Side-chain swaps in a minibinder against a rhamnogalacturonan lyase domain-containing protein

The starting design is a 74-residue helical minibinder, and its target is a bacterial rhamnogalacturonan lyase domain-containing protein.

Target sequence: MTTGLKIETGFFPLAFFLHFVTPTIEINGKKYKKEWGLHLFQLTPGDYVVKISFPYIGMSDCGANEIKVSLSEGETRIIIYSMPPWIFAKGSIRVV

Starting design: DNERKRLKKELQEIADKLEELKKIANKKHKKQIKSLIESIKIGIKKFDDPKILRDFLAFMQYNFKMMQKKVANQ

The two are predicted to dock like this:
Amino acid sequence: MTTGLKIETGFFPLAFFLHFVTPTIEINGKKYKKEWGLHLFQLTPGDYVVKISFPYIGMSDCGANEIKVSLSEGETRIIIYSMPPWIFAKGSIRVV
Amino acid sequence: DNERKRLKKELQEIADKLEELKKIANKKHKKQIKSLIESIKIGIKKFDDPKILRDFLAFMQYNFKMMQKKVANQ
């Protein structure tokens, strides 16, 4: 039984050039550079703050947003991050 | 080729319009406009594939229109 997060990061379809940058997933302050897509994180039960952003040409923390999630033993929760086409917007982040 | 040159010319035209828009923008919006202009300049230099340039152009057209709305409502 796995306790953790499945985190999916994506962007608006017309923004294919964003495949050239790597988003940062931050879980309780620990940073992971993971390509766009789905990633599994094994974690202990507890409370987590998940922050997601990406670097963009001339900007360091594009689309930054965060969400709080609690995990019980054996629980896997799904977080979906989606960057809208307005490059100065916060990304949409939600727990499924 | 001709499509690549056309796409880069259209991108440069957006950068030029952003320069004009910057003149009436407040401090916050001036920073955002500067970032968009810099992104266009880098993209024109780095992107050569017409498929990537078409997507980049559509993206910059959208962000230009949004920027115009933001400046108009500042």
């Amino acid at each position: 039984m796995t306790t953790g997060l499945k985190i999916e990061t994506g962007f608006f379809p017309l923004a294919f050039f964003l495949h050239f940058v790597t988003p940062t997933i931050e879980i309780n302050g620990k940073k992971y550079k993971k390509e766009w897509g789905l990633h599994l994180f094994q974690l202990t039960p507890g409370d987590y703050v998940v922050k997601i952003s990406f670097p963009y040409i001339g900007m360091s923390d594009c689309g930054a947003n965060e969400i709080k999630v609690s995990l019980s033993e054996g629980e896997t929760r799904i977080i979906i991050y989606s960057m809208p086409p307005w490059i100065f917007a916060k990304g949409s982040i939600r727990v499924v | 080729d001709n499509e690549r040159k056309r796409l880069k010319k259209e991108l440069q035209e957006i950068a030029d319009k952003l320069e004009e828009l910057k003149k009436i923008a407040n401090k916050k919006h001036k920073k955002q406009i500067k970032s968009l202009i810099e992104s266009i300049k880098i993209g024109i230099k780095k992107f050569d594939d017409p498929k990537i340039l078409r997507d980049f152009l559509a993206f910059m057209q959208y962000n230009f229109k949004m920027m115009q709305k933001k400046v108009a409502n500042q």

Every structure and every effect described here comes from computational prediction, not measurement.

The binder rests its second and third helices on a largely hydrophobic surface. Helix 2 lies along target Tyr56, Ile57, Met59 and Phe88, all in loops. The connecting loop and the start of helix 3 cover the target's helical Phe16, Phe17 and Phe20, and the rest of helix 3 follows target Pro85, Trp86 and Ile87. Each step makes one or two swaps in the binder, working from the template, the best design so far.

Step 1 is p.Leu36Ala, in helix 2, where leucine rests against target Phe88. Versus the template, the variant is predicted to be a much weaker binder. It cannot be placed on the target with confidence. A methyl group is probably too small to cover the ring as leucine does.

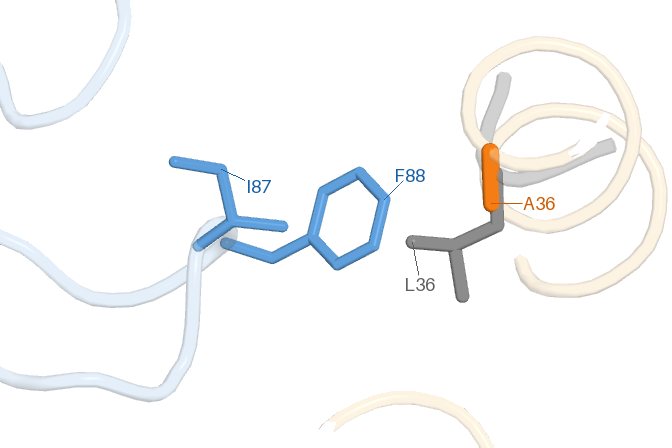
p.Leu36Ala beside target Ile87 and Phe88, with the old side chain in gray, the new one in orange and target residues in blue. The close-ups each come from a single predicted structure, whose polar contacts are dashed; the description keeps to bonds found in a majority of the models.

Step 2, p.Phe47Asn, replaces a loop residue that contacts target Phe17 and Phe20. Incorporating it is predicted to leave affinity about the same. Asn47 finds no lasting partner, but binder Ser35 gains a hydrogen bond to the backbone of target Ile57, which may offset the loss. The template keeps Phe47.

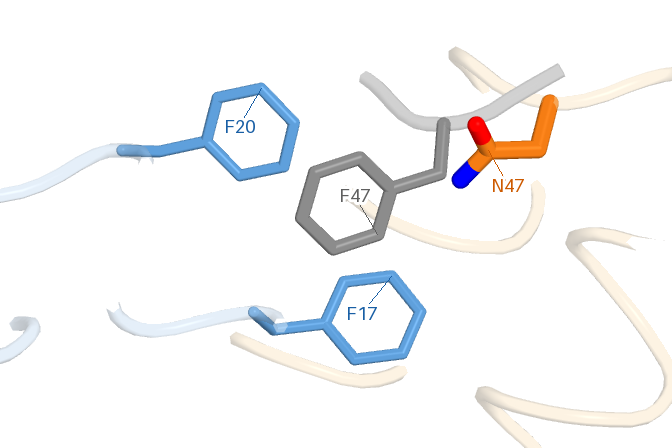
p.Phe47Asn with target Phe17 and Phe20.

Step 3 is p.Met67Ile, in helix 3, where methionine only grazes target Trp86. Once it is introduced, the modelled interaction persists essentially unaltered. Isoleucine sits more fully against the indole, apparently to little benefit, and the swap is not kept.

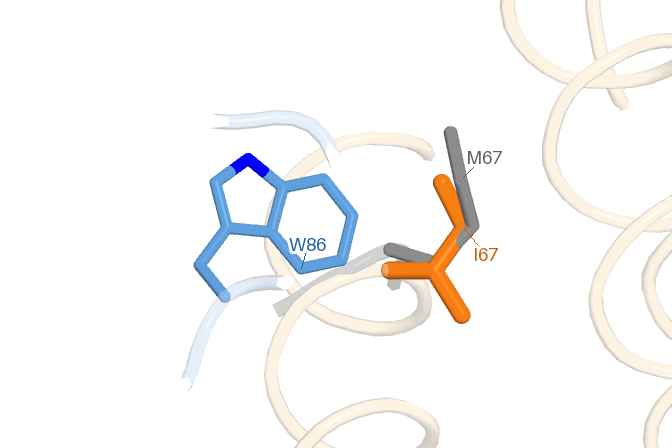
p.Met67Ile with target Trp86.

Step 4 is p.Asn63Trp. This helix 3 asparagine hydrogen-bonds to the backbone of target Pro85 and Ile87 and lies against target Trp86 and Ile87. Once the swap is in the sequence, predicted affinity is far lower. Tryptophan touches the same residues but loses the hydrogen bonds, and neighboring contacts shift. A bulky ring seems a poor substitute for a small amide that pairs with the main chain.

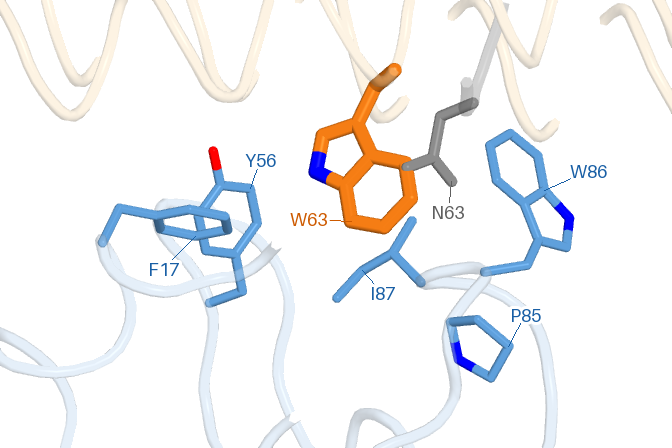
p.Asn63Trp with target Phe17, Tyr56, Pro85, Trp86 and Ile87.

Step 5 combines p.Glu38Arg in helix 2 and p.Met60Leu in helix 3, whose original side chains just brush target Ile57 and Tyr56, respectively. Versus the template, the variant is predicted to be about an equally good binder. Arg38 skims target Gly58 and Leu60 skims target Tyr56. Both remain marginal, which may explain why even a charge reversal passes unnoticed. Neither is kept.

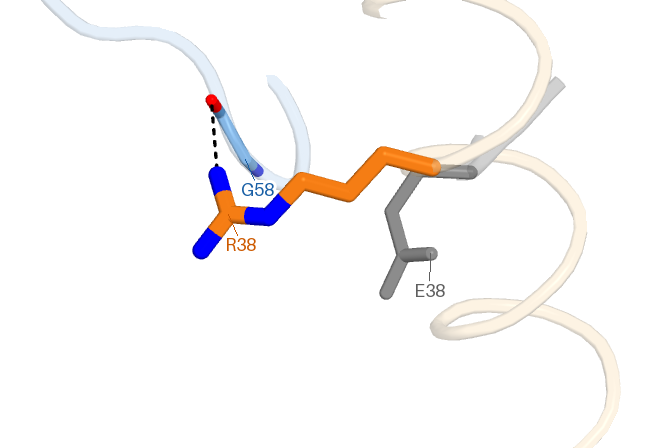
p.Glu38Arg with target Gly58.

Step 6 pairs p.Ser35Phe with p.Met67Val. The helix 2 serine touches target Met59 and Phe88, and the methionine is at the edge of target Trp86. Incorporating both is not expected to alter affinity appreciably. Phe35 spreads across target Tyr56, Ile57, Met59, Ile87 and Phe88, while Val67 meets target Trp86. The extra contact brings no net gain, and the template stands.

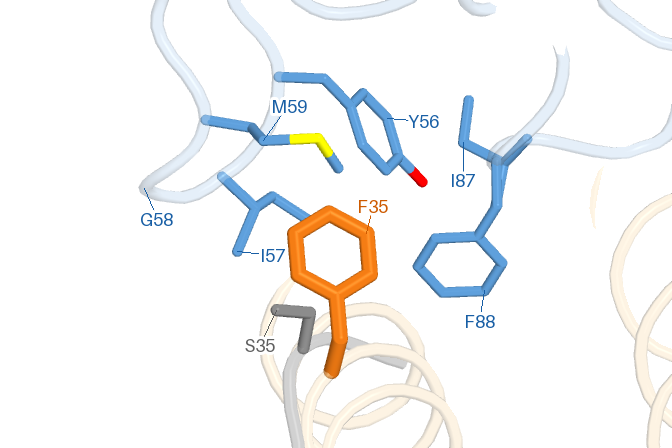
p.Ser35Phe with target Tyr56, Ile57, Gly58, Met59, Ile87 and Phe88.

Step 7, p.Asn63Tyr, returns to the asparagine bonded to the backbone of target Pro85 and Ile87. Once it is introduced, the modelled interaction weakens sharply. Tyrosine lies against target Trp86 and Ile87 without forming those bonds. As with tryptophan, lost backbone pairing and added bulk are the likely causes.

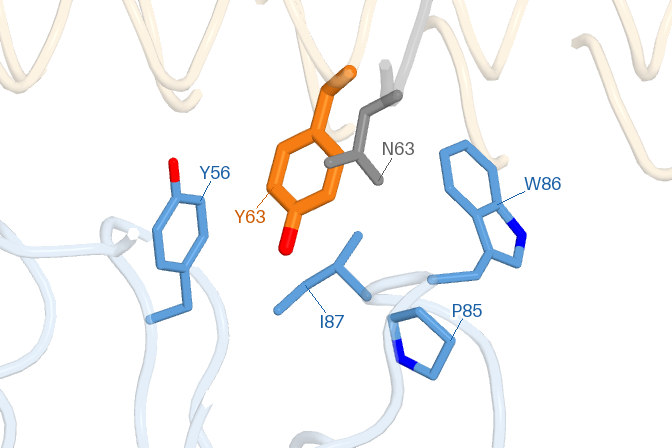
p.Asn63Tyr with target Tyr56, Pro85, Trp86 and Ile87.

Step 8 joins p.Gln32Met, at a helix 2 contact with target Phe88, to p.Asn63Tyr, at the backbone-bonding position. Once both are in the sequence, predicted affinity is far lower. No reliable bound arrangement emerges. Tyr63 is already damaging alone, so this says little about Met32 except that it offers no rescue.

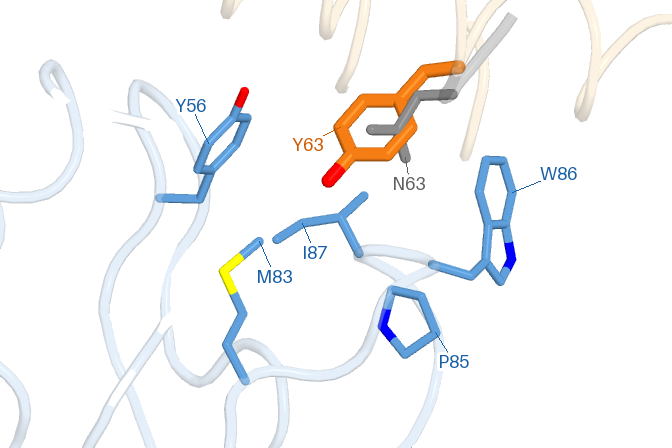
p.Asn63Tyr with target Tyr56, Met83, Pro85, Trp86 and Ile87.

Step 9 makes p.Leu36Val and p.Phe59Tyr. The leucine contacts target Phe88, and the helix 3 phenylalanine contacts target Phe17, Pro85 and Ile87. Versus the template, the variant is probably the weaker binder in the prediction. Val36 still reaches target Phe88. Tyr59 trades target Ile87 for Ala15 and hydrogen-bonds to the target Pro85 backbone, a bond that binder Asn63 loses. Either competition for that backbone or the shorter valine could be responsible.

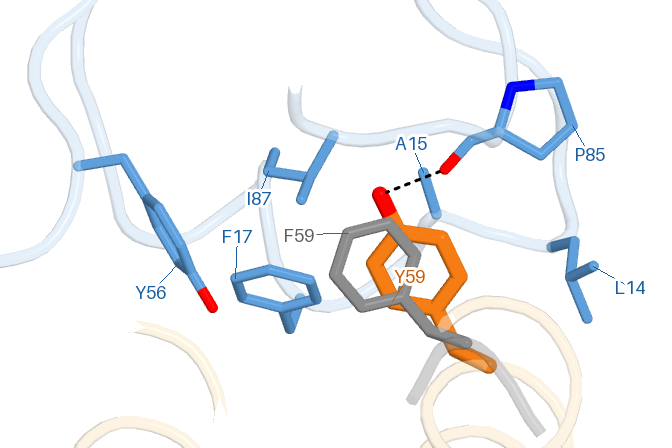
p.Phe59Tyr with target Leu14, Ala15, Phe17, Tyr56, Pro85 and Ile87.

Step 10 is p.Gln32Lys, at the glutamine lying against target Phe88. Incorporating it makes no real difference to predicted affinity. Lysine keeps the contact, presumably because its methylene chain serves as well as glutamine's. The template retains Gln32.

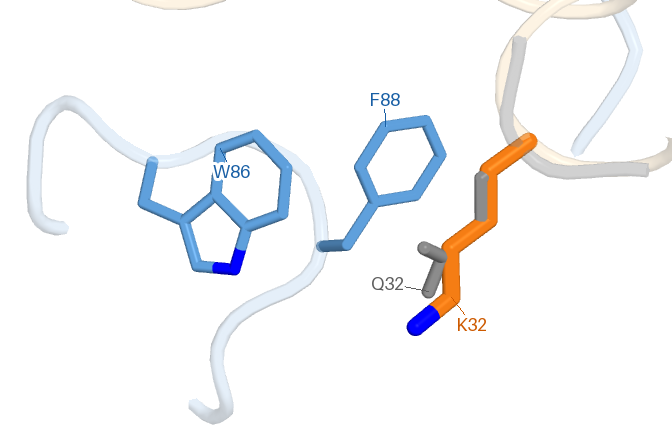
p.Gln32Lys with target Trp86 and Phe88.

Step 11 is p.Ser39Thr, in helix 2, where serine touches target Tyr56 and Ile57. Once it is introduced, the modelled interaction strengthens. Threonine hydrogen-bonds to target Tyr56 and reaches target Phe17. Nearby, binder Lys31 and Gln32 meet target Met59, and binder Ser35 bonds to the target Ile57 backbone. A hydroxyl with an added methyl plausibly suits a site offering both a polar partner and an aromatic face. This variant becomes the template.

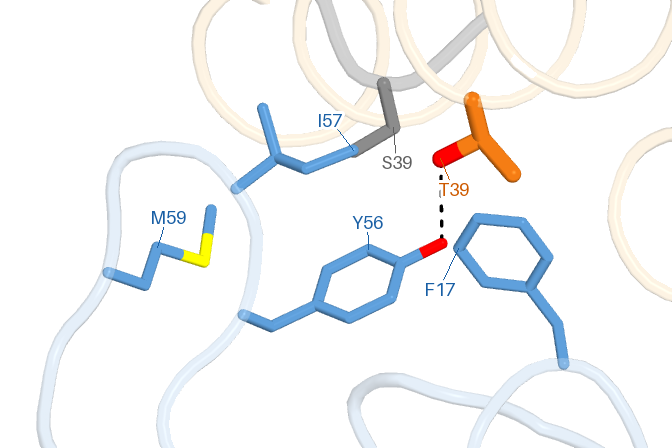
p.Ser39Thr with target Phe17, Tyr56, Ile57 and Met59.

Step 12, p.Leu36Phe, changes the leucine against target Phe88 to an aromatic residue. Once it is in the sequence, affinity is expected to be far lower. The binder has no dependable placement. Since alanine also fares badly, the site appears to need leucine's size and shape, with a rigid ring perhaps crowding it.

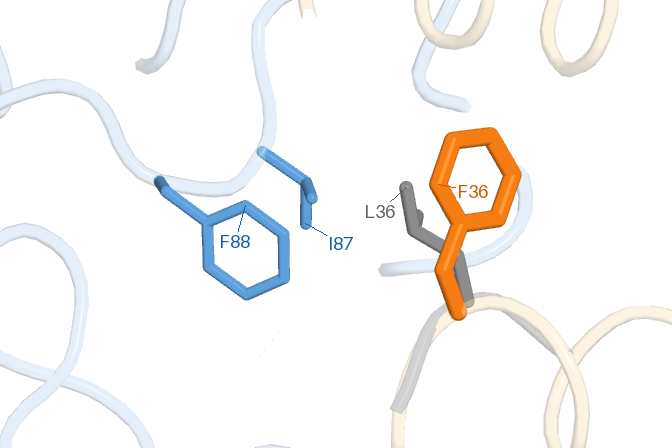
p.Leu36Phe laid onto the template's pose, with target Ile87 and Phe88.

Step 13 combines p.Thr39Val and p.Lys70Val. The threonine touches target Phe17 and bonds to target Tyr56, and the helix 3 lysine lies on target Trp86. Versus the template, the variant is predicted to be the weaker binder. Val39 contacts target Phe17, Tyr56 and Ile57 but cannot make the hydrogen bond, and the helix 2 contacts with target Met59 recede. Val70 still meets target Trp86. The missing hydroxyl is a plausible cause, though either swap may contribute.

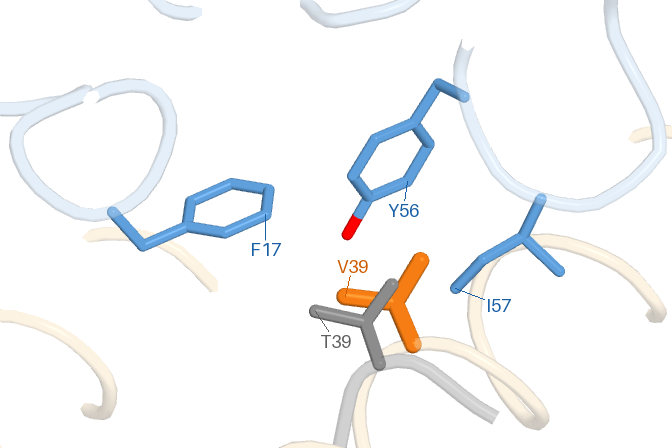
p.Thr39Val with target Phe17, Tyr56 and Ile57.

Step 14 pairs p.Ser35Ala with p.Lys70Glu. In the template, the serine touches target Tyr56 and Phe88 and bonds to the target Ile57 backbone, while the lysine rests on target Trp86. Incorporating both is predicted to boost affinity. Ala35 gives up the hydrogen bond and nestles against target Tyr56 and Ile57. Glu70 stays on target Trp86, joined by binder Met67. Alanine may suit the greasy surroundings and steady the helix, but this step cannot divide the credit. Both swaps enter the template.

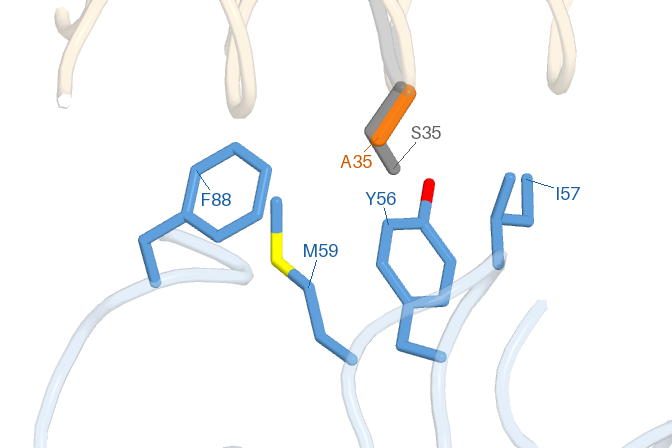
p.Ser35Ala with target Tyr56, Ile57, Met59 and Phe88.

Step 15 is p.Phe47Tyr, at the loop residue touching target Phe17 and Phe20. Once it is introduced, the modelled interaction strengthens. The ring now contacts target Phe16 and Phe20, with no hydrogen bond to the target. Asparagine was tolerated here, so aromatic contact alone does not explain the gain; a partly polar ring may simply suit this edge. Tyr47 is carried forward.

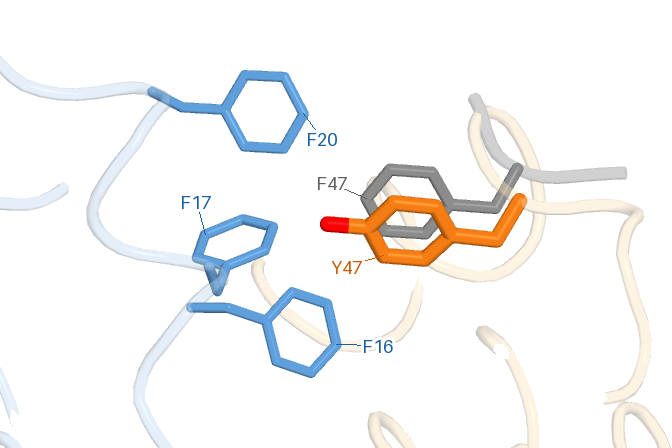
p.Phe47Tyr with target Phe16, Phe17 and Phe20.

Step 16 makes p.Leu36Lys and p.Ile42Val, at helix 2 residues contacting target Phe88 and Phe17, respectively. Once both are in the sequence, predicted affinity is far lower. The bound position becomes uncertain. A charge at the sensitive position 36 is the likelier cause, although the smaller Val42 is not tested alone.

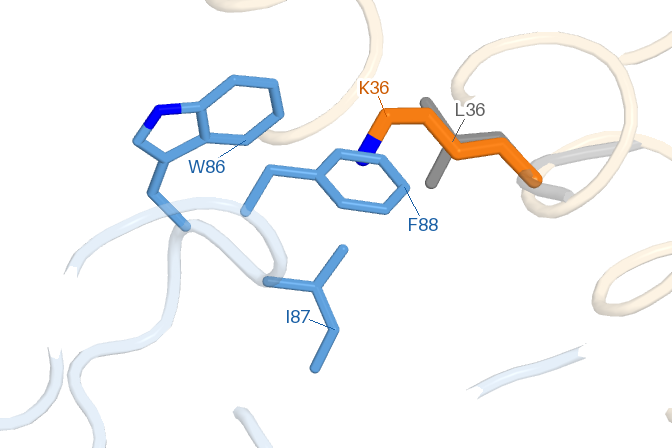
p.Leu36Lys laid onto the template's pose, with target Trp86, Ile87 and Phe88.

Step 17 is p.Glu70Ile, at the glutamate lying on target Trp86. Versus the template, the variant is predicted to be the weaker binder. Isoleucine keeps the contact, so the contacts do not explain the drop. Together with the valine in step 13, it hints that a long, charged side chain suits this end of the helix better than a branched hydrophobic one.

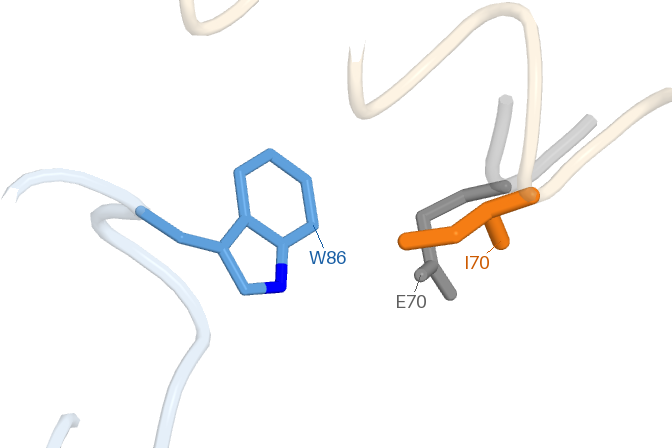
p.Glu70Ile with target Trp86.

Step 18 is p.Tyr62Ile, in helix 3, where tyrosine spans target Pro85 and Trp86. Incorporating it is expected to reduce affinity. Isoleucine retains target Pro85 but loses Trp86, and binder Ile42 parts from target Phe17. The broad ring is probably needed to bridge the proline and the indole.

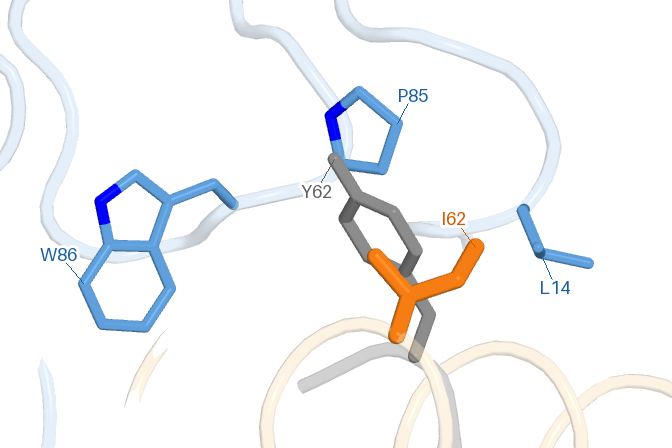
p.Tyr62Ile with target Leu14, Pro85 and Trp86.

Step 19, p.Ala35Ser, restores serine where alanine contacts target Tyr56 and Ile57. Once it is introduced, the modelled interaction weakens. Serine touches target Tyr56 and regains its bond to the target Ile57 backbone, while binder Ile42 loses target Phe17. That bond apparently does not repay the cost of a hydroxyl in nonpolar surroundings. The reversal supports a contribution from Ala35 in step 14 and leaves the share of Glu70 unsettled.

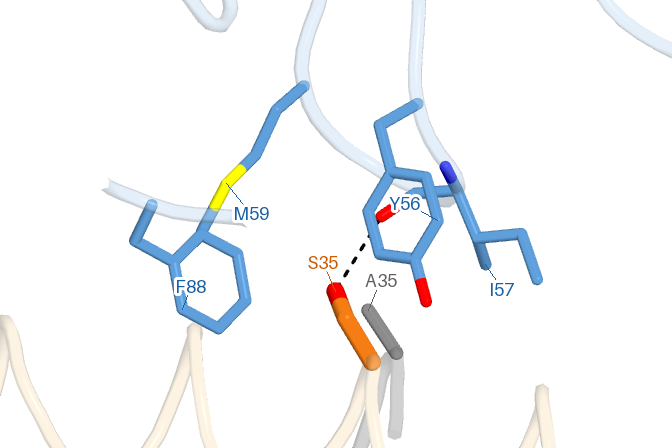
p.Ala35Ser with target Tyr56, Ile57, Met59 and Phe88.

The best design is the template from step 15, carrying p.Ser35Ala, p.Ser39Thr, p.Phe47Tyr and p.Lys70Glu. It is predicted to bind far better than the starting design, with a confidently modelled interface.

Final design: DNERKRLKKELQEIADKLEELKKIANKKHKKQIKALIETIKIGIKKYDDPKILRDFLAFMQYNFKMMQKEVANQ

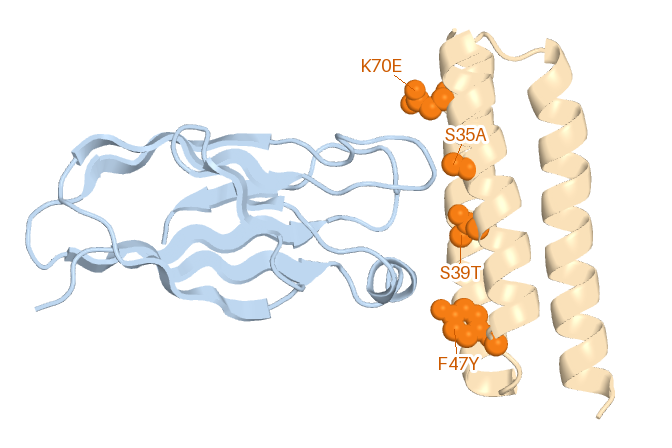
The whole final complex, with the target in pale blue, the binder in pale orange and the side chains that differ from the start as orange spheres.

Against this target, the predictions favor a close-fitting hydrophobic face with well-placed polar groups. Binder Leu36 against target Phe88 and binder Asn63 against the backbone of target Pro85 and Ile87 look least replaceable. Helix 2 does best with a small, nonpolar alanine at 35 and a threonine at 39 that bonds to target Tyr56 while touching target Phe17. Tyrosine is favored at 47, beside target Phe16 and Phe20, and at 62, across target Pro85 and Trp86. Phenylalanine remains the safer choice at 59, and glutamate does better than isoleucine at 70. Positions 32, 38, 60 and 67 appear more forgiving, on limited evidence.

The predictions argue against shrinking, enlarging or charging position 36, putting a large ring at 63, or giving up the ring at 62. They also caution against chasing contacts for their own sake, since neither a wider footprint nor an extra hydrogen bond reliably improves predicted binding.